Mutating a minibinder against an mRNA interferase

The binder covers a mixed surface on its target, an mRNA interferase. Strands display a tryptophan and a run of basic residues, neighboring loops offer polar groups, and a short helix and the loop after it form a nonpolar patch of alanine, leucine, methionine and proline. The 67-residue binder meets this surface with two helices and the loop between them.

Target sequence: MSRGDVHWCDLGEPSGSAPAKRRPVLVVQADPYNESRLATTIVAVLTSNTALSAMPGNVFLPAAATGLPKDSVANVTALATVDRSSLDPHPTGAVPSHLMREVERGLVRVLGIG

Starting binder: SEELLRALIRLFLRIAFEIDEEQEEQAEERIKENGEDDYWDYPTDPEKNAALIALGKAIRILEERLQ

Folding the sequences together gives this model.
Amino acid sequence: MSRGDVHWCDLGEPSGSAPAKRRPVLVVQADPYNESRLATTIVAVLTSNTALSAMPGNVFLPAAATGLPKDSVANVTALATVDRSSLDPHPTGAVPSHLMREVERGLVRVLGIG
Amino acid sequence: SEELLRALIRLFLRIAFEIDEEQEEQAEERIKENGEDDYWDYPTDPEKNAALIALGKAIRILEERLQ
Repeated sequence: MSRGDVHWCDLGEPSGSAPAKRRPVLVVQADPYNESRLATTIVAVLTSNTALSAMPGNVFLPAAATGLPKDSVANVTALATVDRSSLDPHPTGAVPSHLMREVERGLVRVLGIG
Repeated sequence: SEELLRALIRLFLRIAFEIDEEQEEQAEERIKENGEDDYWDYPTDPEKNAALIALGKAIRILEERLQ
């Protein structure tokens, strides 16, 4: 799995009676770290609610760009560190570089670095 | 004006969190009824979506003025 790949992901086991949730995620961790012995990677959660693209920093991702059945939004306020084993082994697609640059700008904005 | 920007961002995020909770509740109901279900997002309240769009626009305008 590499930066810019989209995977279906199990976002943890629920506590109590809540079921585990499964969401598509965009890998945003840099590849030297993905290619290391780290057991985890950093992802942005995707949503099919395209109204969330209205938040500055979020990025609209057409279905063709992600390989998902719906258009989606990379939600830069929904970052997660996940176990690599929580990702489906085959990505659904890879986000093109021009959209990944938009995601990078959004992360800079949301994290307040720059 | 920075205080207003922070308040608008907080309100946007509060509404987005409410939508996420509502979608989690819908997913739980489908699992109870059907066993398993895809958690890929469910339909969202149109008024909440309209509020997000309006807040996003206001946030962008204020951020441009503060730079």

All structures and binding effects described here are computed, and it would take experiments to confirm them. Each mutant is built from and compared with the current lead, which at first is the starting binder.

Mutant 1 combines Y39E, T44S and I53V. In the binder's loop, Tyr39 lies against target Lys21 and Arg22 and makes a backbone hydrogen bond to Arg23, while Thr44 grazes target Asn49. Ile53, in helix 2, just reaches target Ala51 and Ala54. Predicted binding is essentially unchanged, and the mutations are dropped. Glu39 and Ser44 hold no steady contact, Val53 stays marginal, and binder Leu13 leaves target Met55. A new salt bridge from binder Asp37 to target Arg23 may offset the losses.

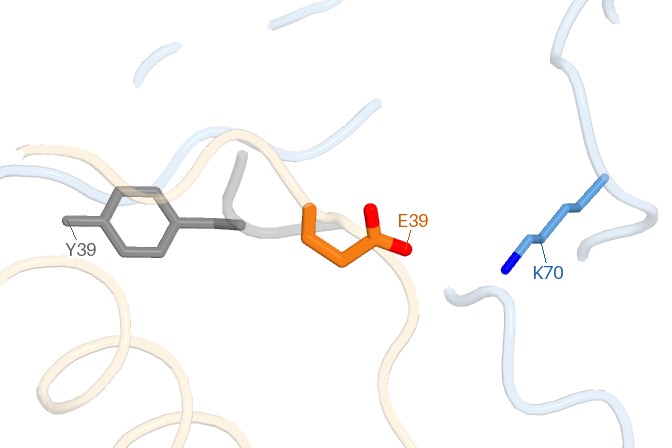
Y39E near target Lys70, with the old binder laid onto the new pose; in close-ups the old side chain is gray, the new one orange and target residues blue. Throughout, dashed lines are the polar contacts of just the one model drawn; the discussion ignores those that don't recur across predictions.

Mutant 2 carries I19S, D41L and E63Q. Ile19 of helix 1 brushes target Asn49, the loop's Asp41 hydrogen-bonds to target Thr47 and the Ser48 backbone, and Glu63 of helix 2 forms a salt bridge with target Arg109. The predicted effect is strongly negative, and the binder cannot be placed reliably. Leucine's side chain cannot hydrogen-bond and glutamine has no charge, so the loss of either polar anchor could be responsible.

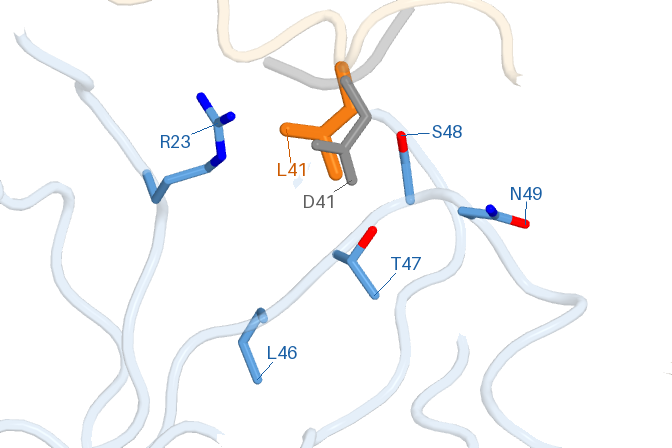
D41L with target Arg23, Leu46, Thr47, Ser48 and Asn49.

Mutant 3 alters consecutive loop residues through D38N, Y39P and W40Y. Asp38 skims target Trp8, Tyr39 lies along the basic strand, and Trp40 nestles among target residues including Trp8, Pro24, Leu68 and Lys70. Predicted binding is about the same, so the current lead stays. Asn38 still skims Trp8, Pro39 rests on target Arg23, and Tyr40 occupies much the same pocket, with a hydrogen bond to target Ser72. A smaller aromatic ring appears sufficient there.

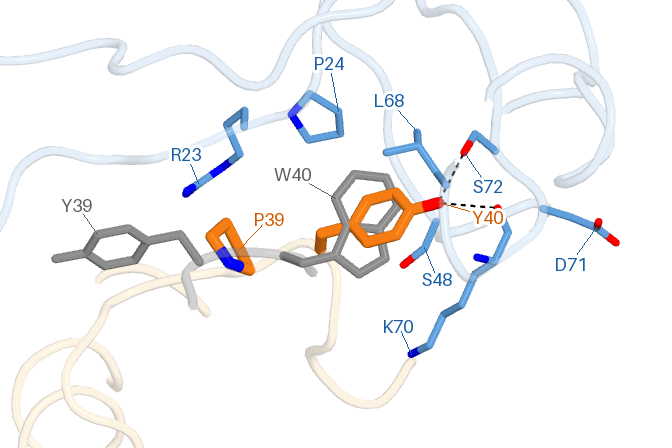
W40Y and Y39P among target residues including Arg23, Pro24, Leu68 and Ser72.

Mutant 4 brings together I31V, Y39D and R60A. Ile31 of helix 1 sits against target Pro19, Tyr39 contacts the basic strand, and Arg60 of helix 2 leans on target Pro56 while hydrogen-bonding to the Ala54 backbone. Predicted binding is reduced, and no dependable bound model emerges. Every replacement is shorter, so lost packing is a plausible cause, though no single mutation can be blamed.

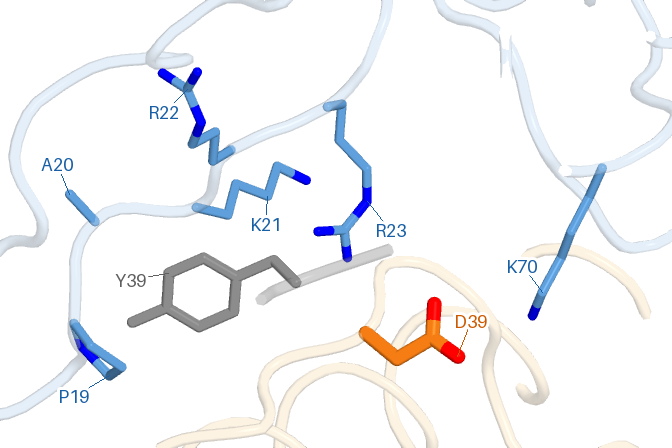
Y39D beside target Pro19 through Arg23 and Lys70, with the mutant laid onto the earlier design's pose.

Mutant 5 introduces E24D, N49W and L52F. Glu24 of helix 1 forms a salt bridge with target Lys21. In helix 2, binder Asn49 hydrogen-bonds to the target's own Asn49, and binder Leu52 meets target Ala51 and Leu52. Predicted binding is greatly reduced, leaving the binder's position uncertain. The larger rings may crowd the target's short helix, and aspartate may reach Lys21 less easily.

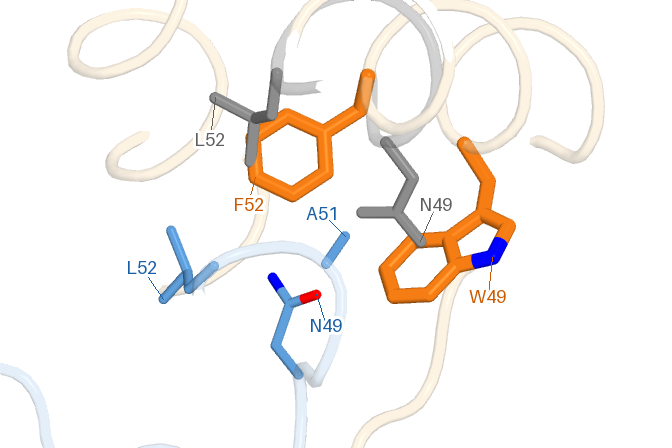
L52F and N49W facing target Asn49, Ala51 and Leu52.

Mutant 6 has Q23E, Y39P and T44Y. Gln23 of helix 1 has no steady partner, Tyr39 lies on target Lys21 and Arg22, and Thr44 grazes target Asn49. Predicted binding is improved, and this becomes the current lead. Glu23 and binder Asp37 both form salt bridges with target Arg23. Pro39 fits against target Trp8 and Arg23, with a backbone hydrogen bond to Ser48. Tyr44 hydrogen-bonds to that serine and covers target Asn49, while binder Trp40 gains a backbone hydrogen bond to target Lys70. Since Pro39 brought no net gain in mutant 3, the added charge pairing or tyrosine's longer reach may matter more.

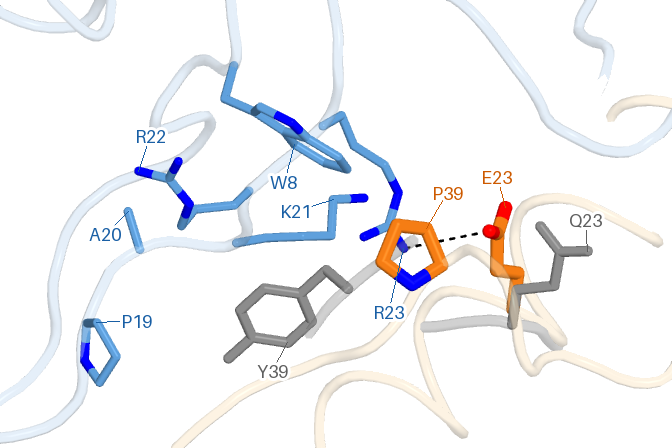
Y39P and Q23E with target Trp8 and Pro19 through Arg23.

Mutant 7 pairs A16E in helix 1 with D38N in the loop. Neither old residue has a steady target contact in the current lead. The predicted effect is positive, and both mutations are carried forward. Glu16 lies against target Leu52 and hydrogen-bonds to Asn75, whereas Asn38 stays free. Binder Phe12 loses its contact with target Ala54, and Tyr44 its hydrogen bond to target Ser48. Glu16 is the likelier contributor, offering a nonpolar stem and a polar tip where alanine falls short, but it is not tested alone.

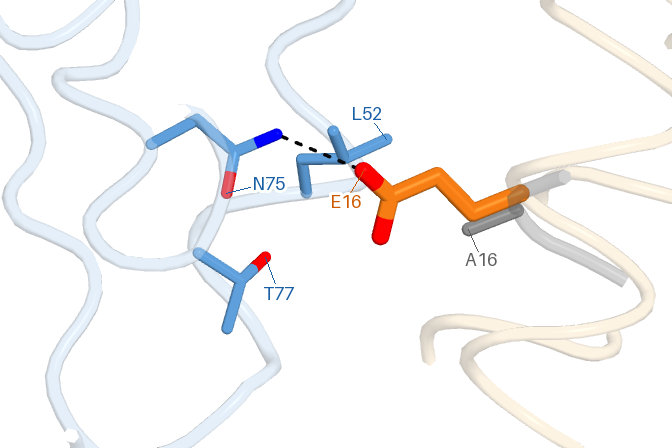
A16E with target Leu52, Asn75 and Thr77.

Mutant 8 combines F12L, D37E and P39D. Phe12 of helix 1 touches target Met55, Asp37 pairs with target Arg23, and Pro39 rests on target Trp8 and Arg23. Predicted binding is sharply reduced, with no trustworthy model of the complex. Aspartate at 39 also accompanied the loss in mutant 4, yet glutamate was tolerated in mutant 1, so charge alone is a poor explanation. A changed loop shape or poorer coverage of Met55 may contribute.

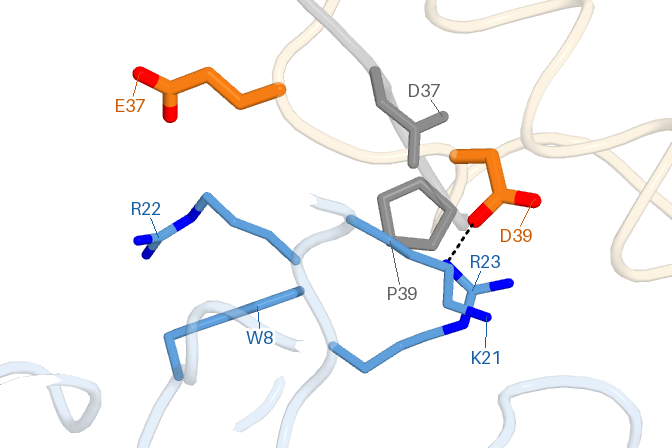
P39D and D37E near target Trp8, Lys21, Arg22 and Arg23.

Mutant 9 carries Y44K, L52F and E63D. Tyr44 covers target Asn49, binder Leu52 meets target Ala51, and Glu63 contacts target Pro56 and pairs with Arg109. The predicted effect is large and negative. Phe52 still fits against target Ala51 and also reaches Leu52, and Asp63 keeps the salt bridge. Lys44, however, finds no partner, and binder Asp37 and Pro39 let go of target Arg23. A disturbed loop may be the cause, despite new contacts from binder Trp40 and Tyr42.

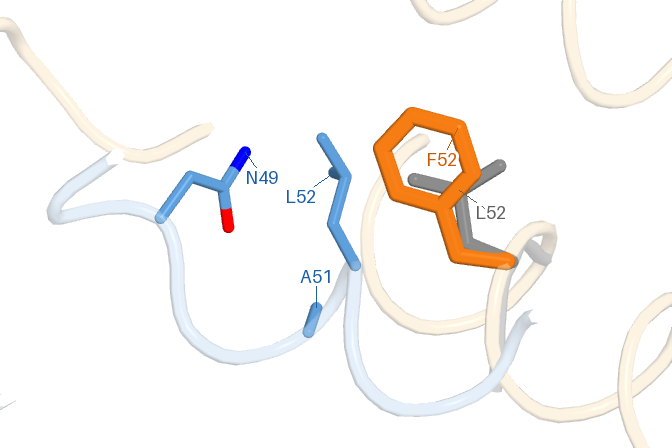
L52F opposite target Asn49, Ala51 and Leu52.

Mutant 10 introduces E16R, A27Q and N49L. Glu16 engages target Leu52 and Asn75, Ala27 of helix 1 just reaches target Arg23, and binder Asn49 hydrogen-bonds to target Asn49 beside Ala51. Predicted binding is much reduced, and the bound arrangement is unresolved. Arginine replaces a hydrogen-bond acceptor with a donor, and leucine's side chain is neither, so both polar links may be lost.

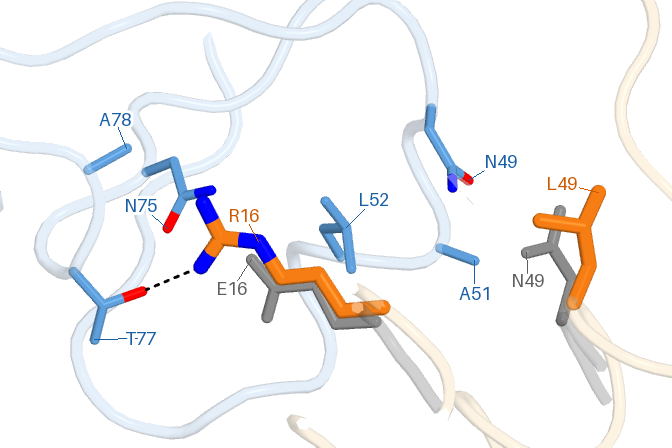
E16R and N49L with target residues including Asn49, Leu52 and Asn75.

Mutant 11 has I9V, E24Q and N49T. Ile9 of helix 1 brushes target Met55, Glu24 pairs with target Lys21, and binder Asn49 bonds to its target namesake. The predicted effect is strongly negative. Val9 remains peripheral, and Gln24 and Thr49 only graze their former partners. Losing the salt bridge and hydrogen bond probably outweighs the contacts that binder Trp40 and Tyr44 gain with target Ser72 and Ser48. Threonine is polar, but may be too short to replace asparagine.

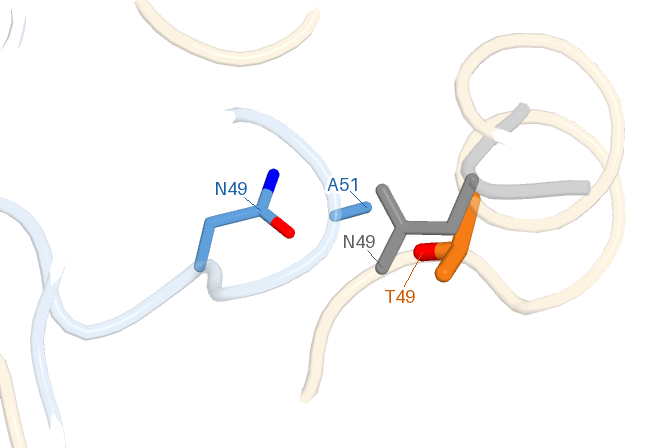
N49T beside target Asn49 and Ala51.

Mutant 12 places I53W and G56W in helix 2. In the current lead, Ile53 rests on target Ala51, and Gly56 lightly touches target Ala54 and Pro56. Predicted binding is greatly reduced, without a reliable placement of the binder. This helix probably runs too close to the target to accommodate both bulky rings.

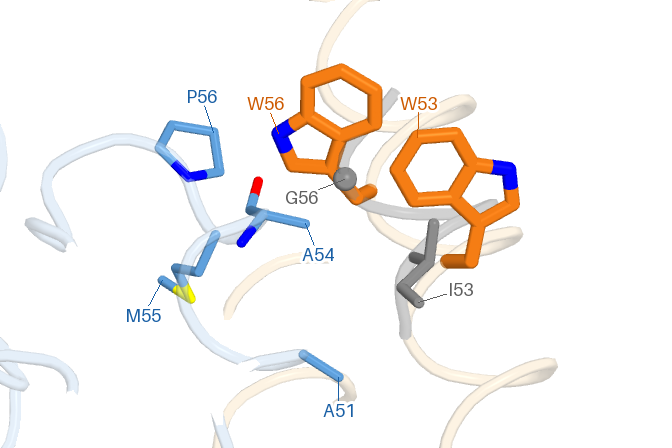
G56W and I53W facing target Ala51, Ala54, Met55 and Pro56.

Mutant 13 pairs I31L with R65E. Ile31 contacts target Ala18 and Pro19, while Arg65 of helix 2 has no steady partner. Predicted binding is nearly unchanged, and neither mutation is kept. Leu31 retains Pro19, suggesting that a similar nonpolar side chain serves, and Glu65 stays free. The salt bridge from binder Glu24 to target Lys21 disappears at little apparent cost, which points toward position 49 as the larger problem in mutant 11.

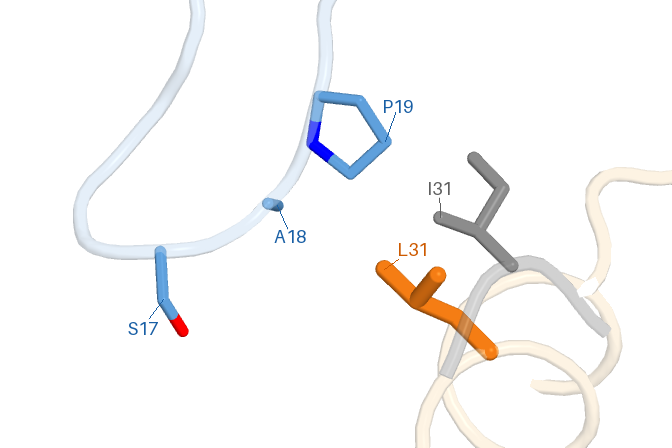
I31L with target Ser17, Ala18 and Pro19.

Mutant 14 combines I31L with W40Y. Ile31 touches target Ala18 and Pro19, and Trp40 fills the pocket of target Trp8, Pro24, Ser48, Leu68, Pro69 and Lys70. The predicted effect is roughly neutral, so the current lead stands. Leu31 again keeps Pro19. Tyr40 preserves the backbone hydrogen bond to Lys70, gives up Pro69 and hydrogen-bonds to target Ser72, apparently an even trade.

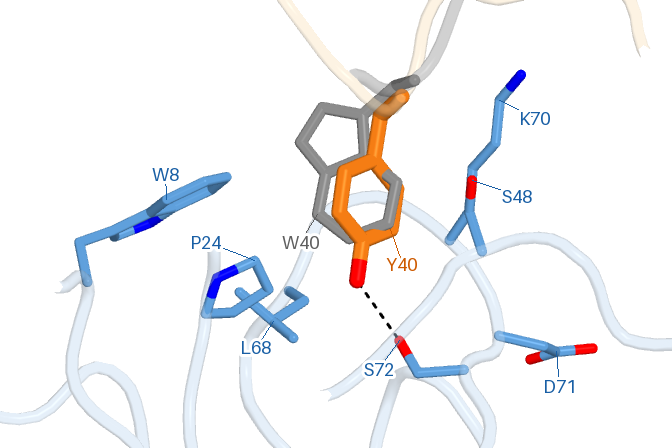
W40Y among target residues including Trp8, Pro24, Leu68, Lys70 and Ser72.

Mutant 15 carries G56M and I59F. Gly56 sits close to target Ala54 and Pro56, and Ile59, a helical turn along, presses against target Met55 and Pro56. Predicted binding is severely reduced, and the complex cannot be modelled with confidence. As in mutant 12, added bulk probably holds helix 2 off the nonpolar patch, although neither mutant isolates position 56.

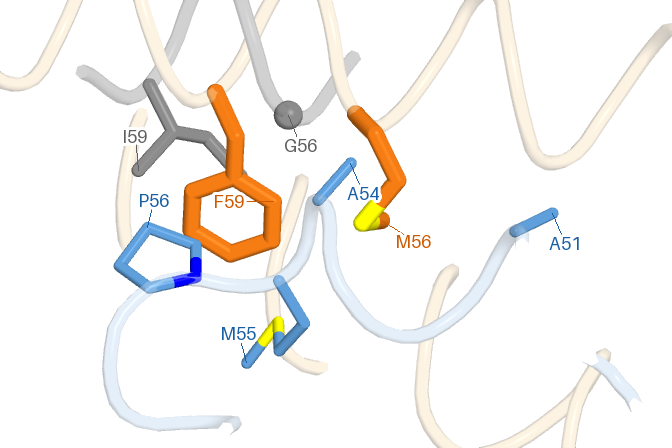
G56M and I59F opposite target Ala51, Ala54, Met55 and Pro56.

Mutant 16 introduces W40Y, P43V and I61E. Trp40 occupies its pocket, while the loop's Pro43 and Ile61 of helix 2 make no steady target contact. Predicted binding is improved, making this the current lead. Tyr40 contacts target Trp8, Ser48, Pro69 and Lys70 and keeps the backbone hydrogen bond, while Val43 and Glu61 stay off the target. Binder Tyr42 now lies against target Arg23 and hydrogen-bonds to it. Meanwhile Glu23 loses its salt bridge, and Pro39 and Arg60 lose hydrogen bonds to target Ser48 and Ser53, respectively. Because earlier mutants with W40Y were neutral, removing Pro43 may help by letting the loop resettle, but the contacts do not clearly explain the gain.

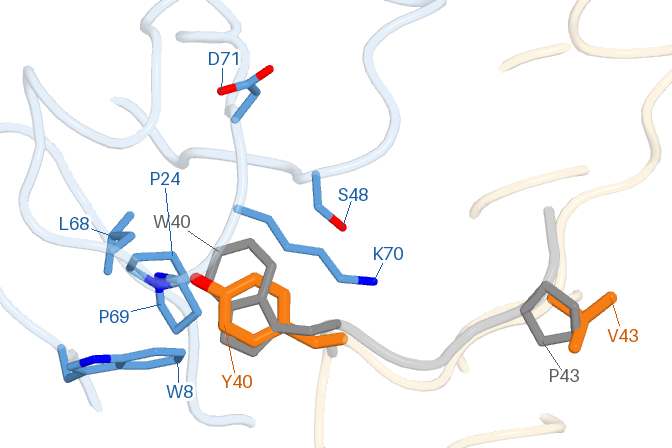
W40Y and P43V with target residues including Trp8, Ser48, Pro69 and Lys70.

Mutant 16 is the best design overall, with a confidently modelled interface and predicted binding greatly improved over the start. It accumulates A16E, Q23E, D38N, Y39P, W40Y, P43V, T44Y and I61E.

Final binder: SEELLRALIRLFLRIEFEIDEEEEEQAEERIKENGEDNPYDYVYDPEKNAALIALGKAIRELEERLQ

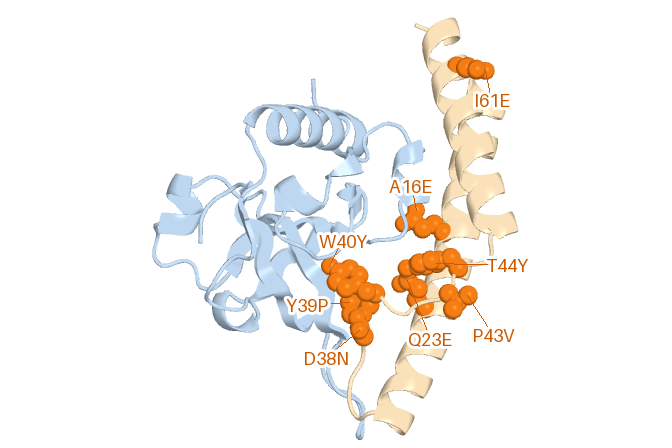
The whole final complex, with the target pale blue, the binder pale orange and side chains that differ from the start as orange spheres.

Against the target's nonpolar patch from Ala51 to Pro56, the predictions favor a close hydrophobic fit, supplied by binder Phe12, Leu13, Leu52, Ile53 and Ile59, with Gly56 leaving room. In the loop, they favor an aromatic residue at 40, either tryptophan or tyrosine, for the pocket by target Trp8 and Lys70. The best model also surrounds target Arg23 with an acid at 37, proline at 39 and tyrosine at 42, and lays Tyr44 on target Asn49.

The predictions also favor matched polar partners: binder Glu16 for target Asn75, Asn49 for target Asn49, Arg60 for the target's Ala54 backbone and Glu63 for target Arg109. Positions 31 and 65, and the salt bridge from Glu24, appear more forgiving. Since mutations always came in groups, the cautions are provisional, but the predictions argue against enlarging the contact face of helix 2, placing aspartate at 39, and replacing binder Asn49 or Asp41.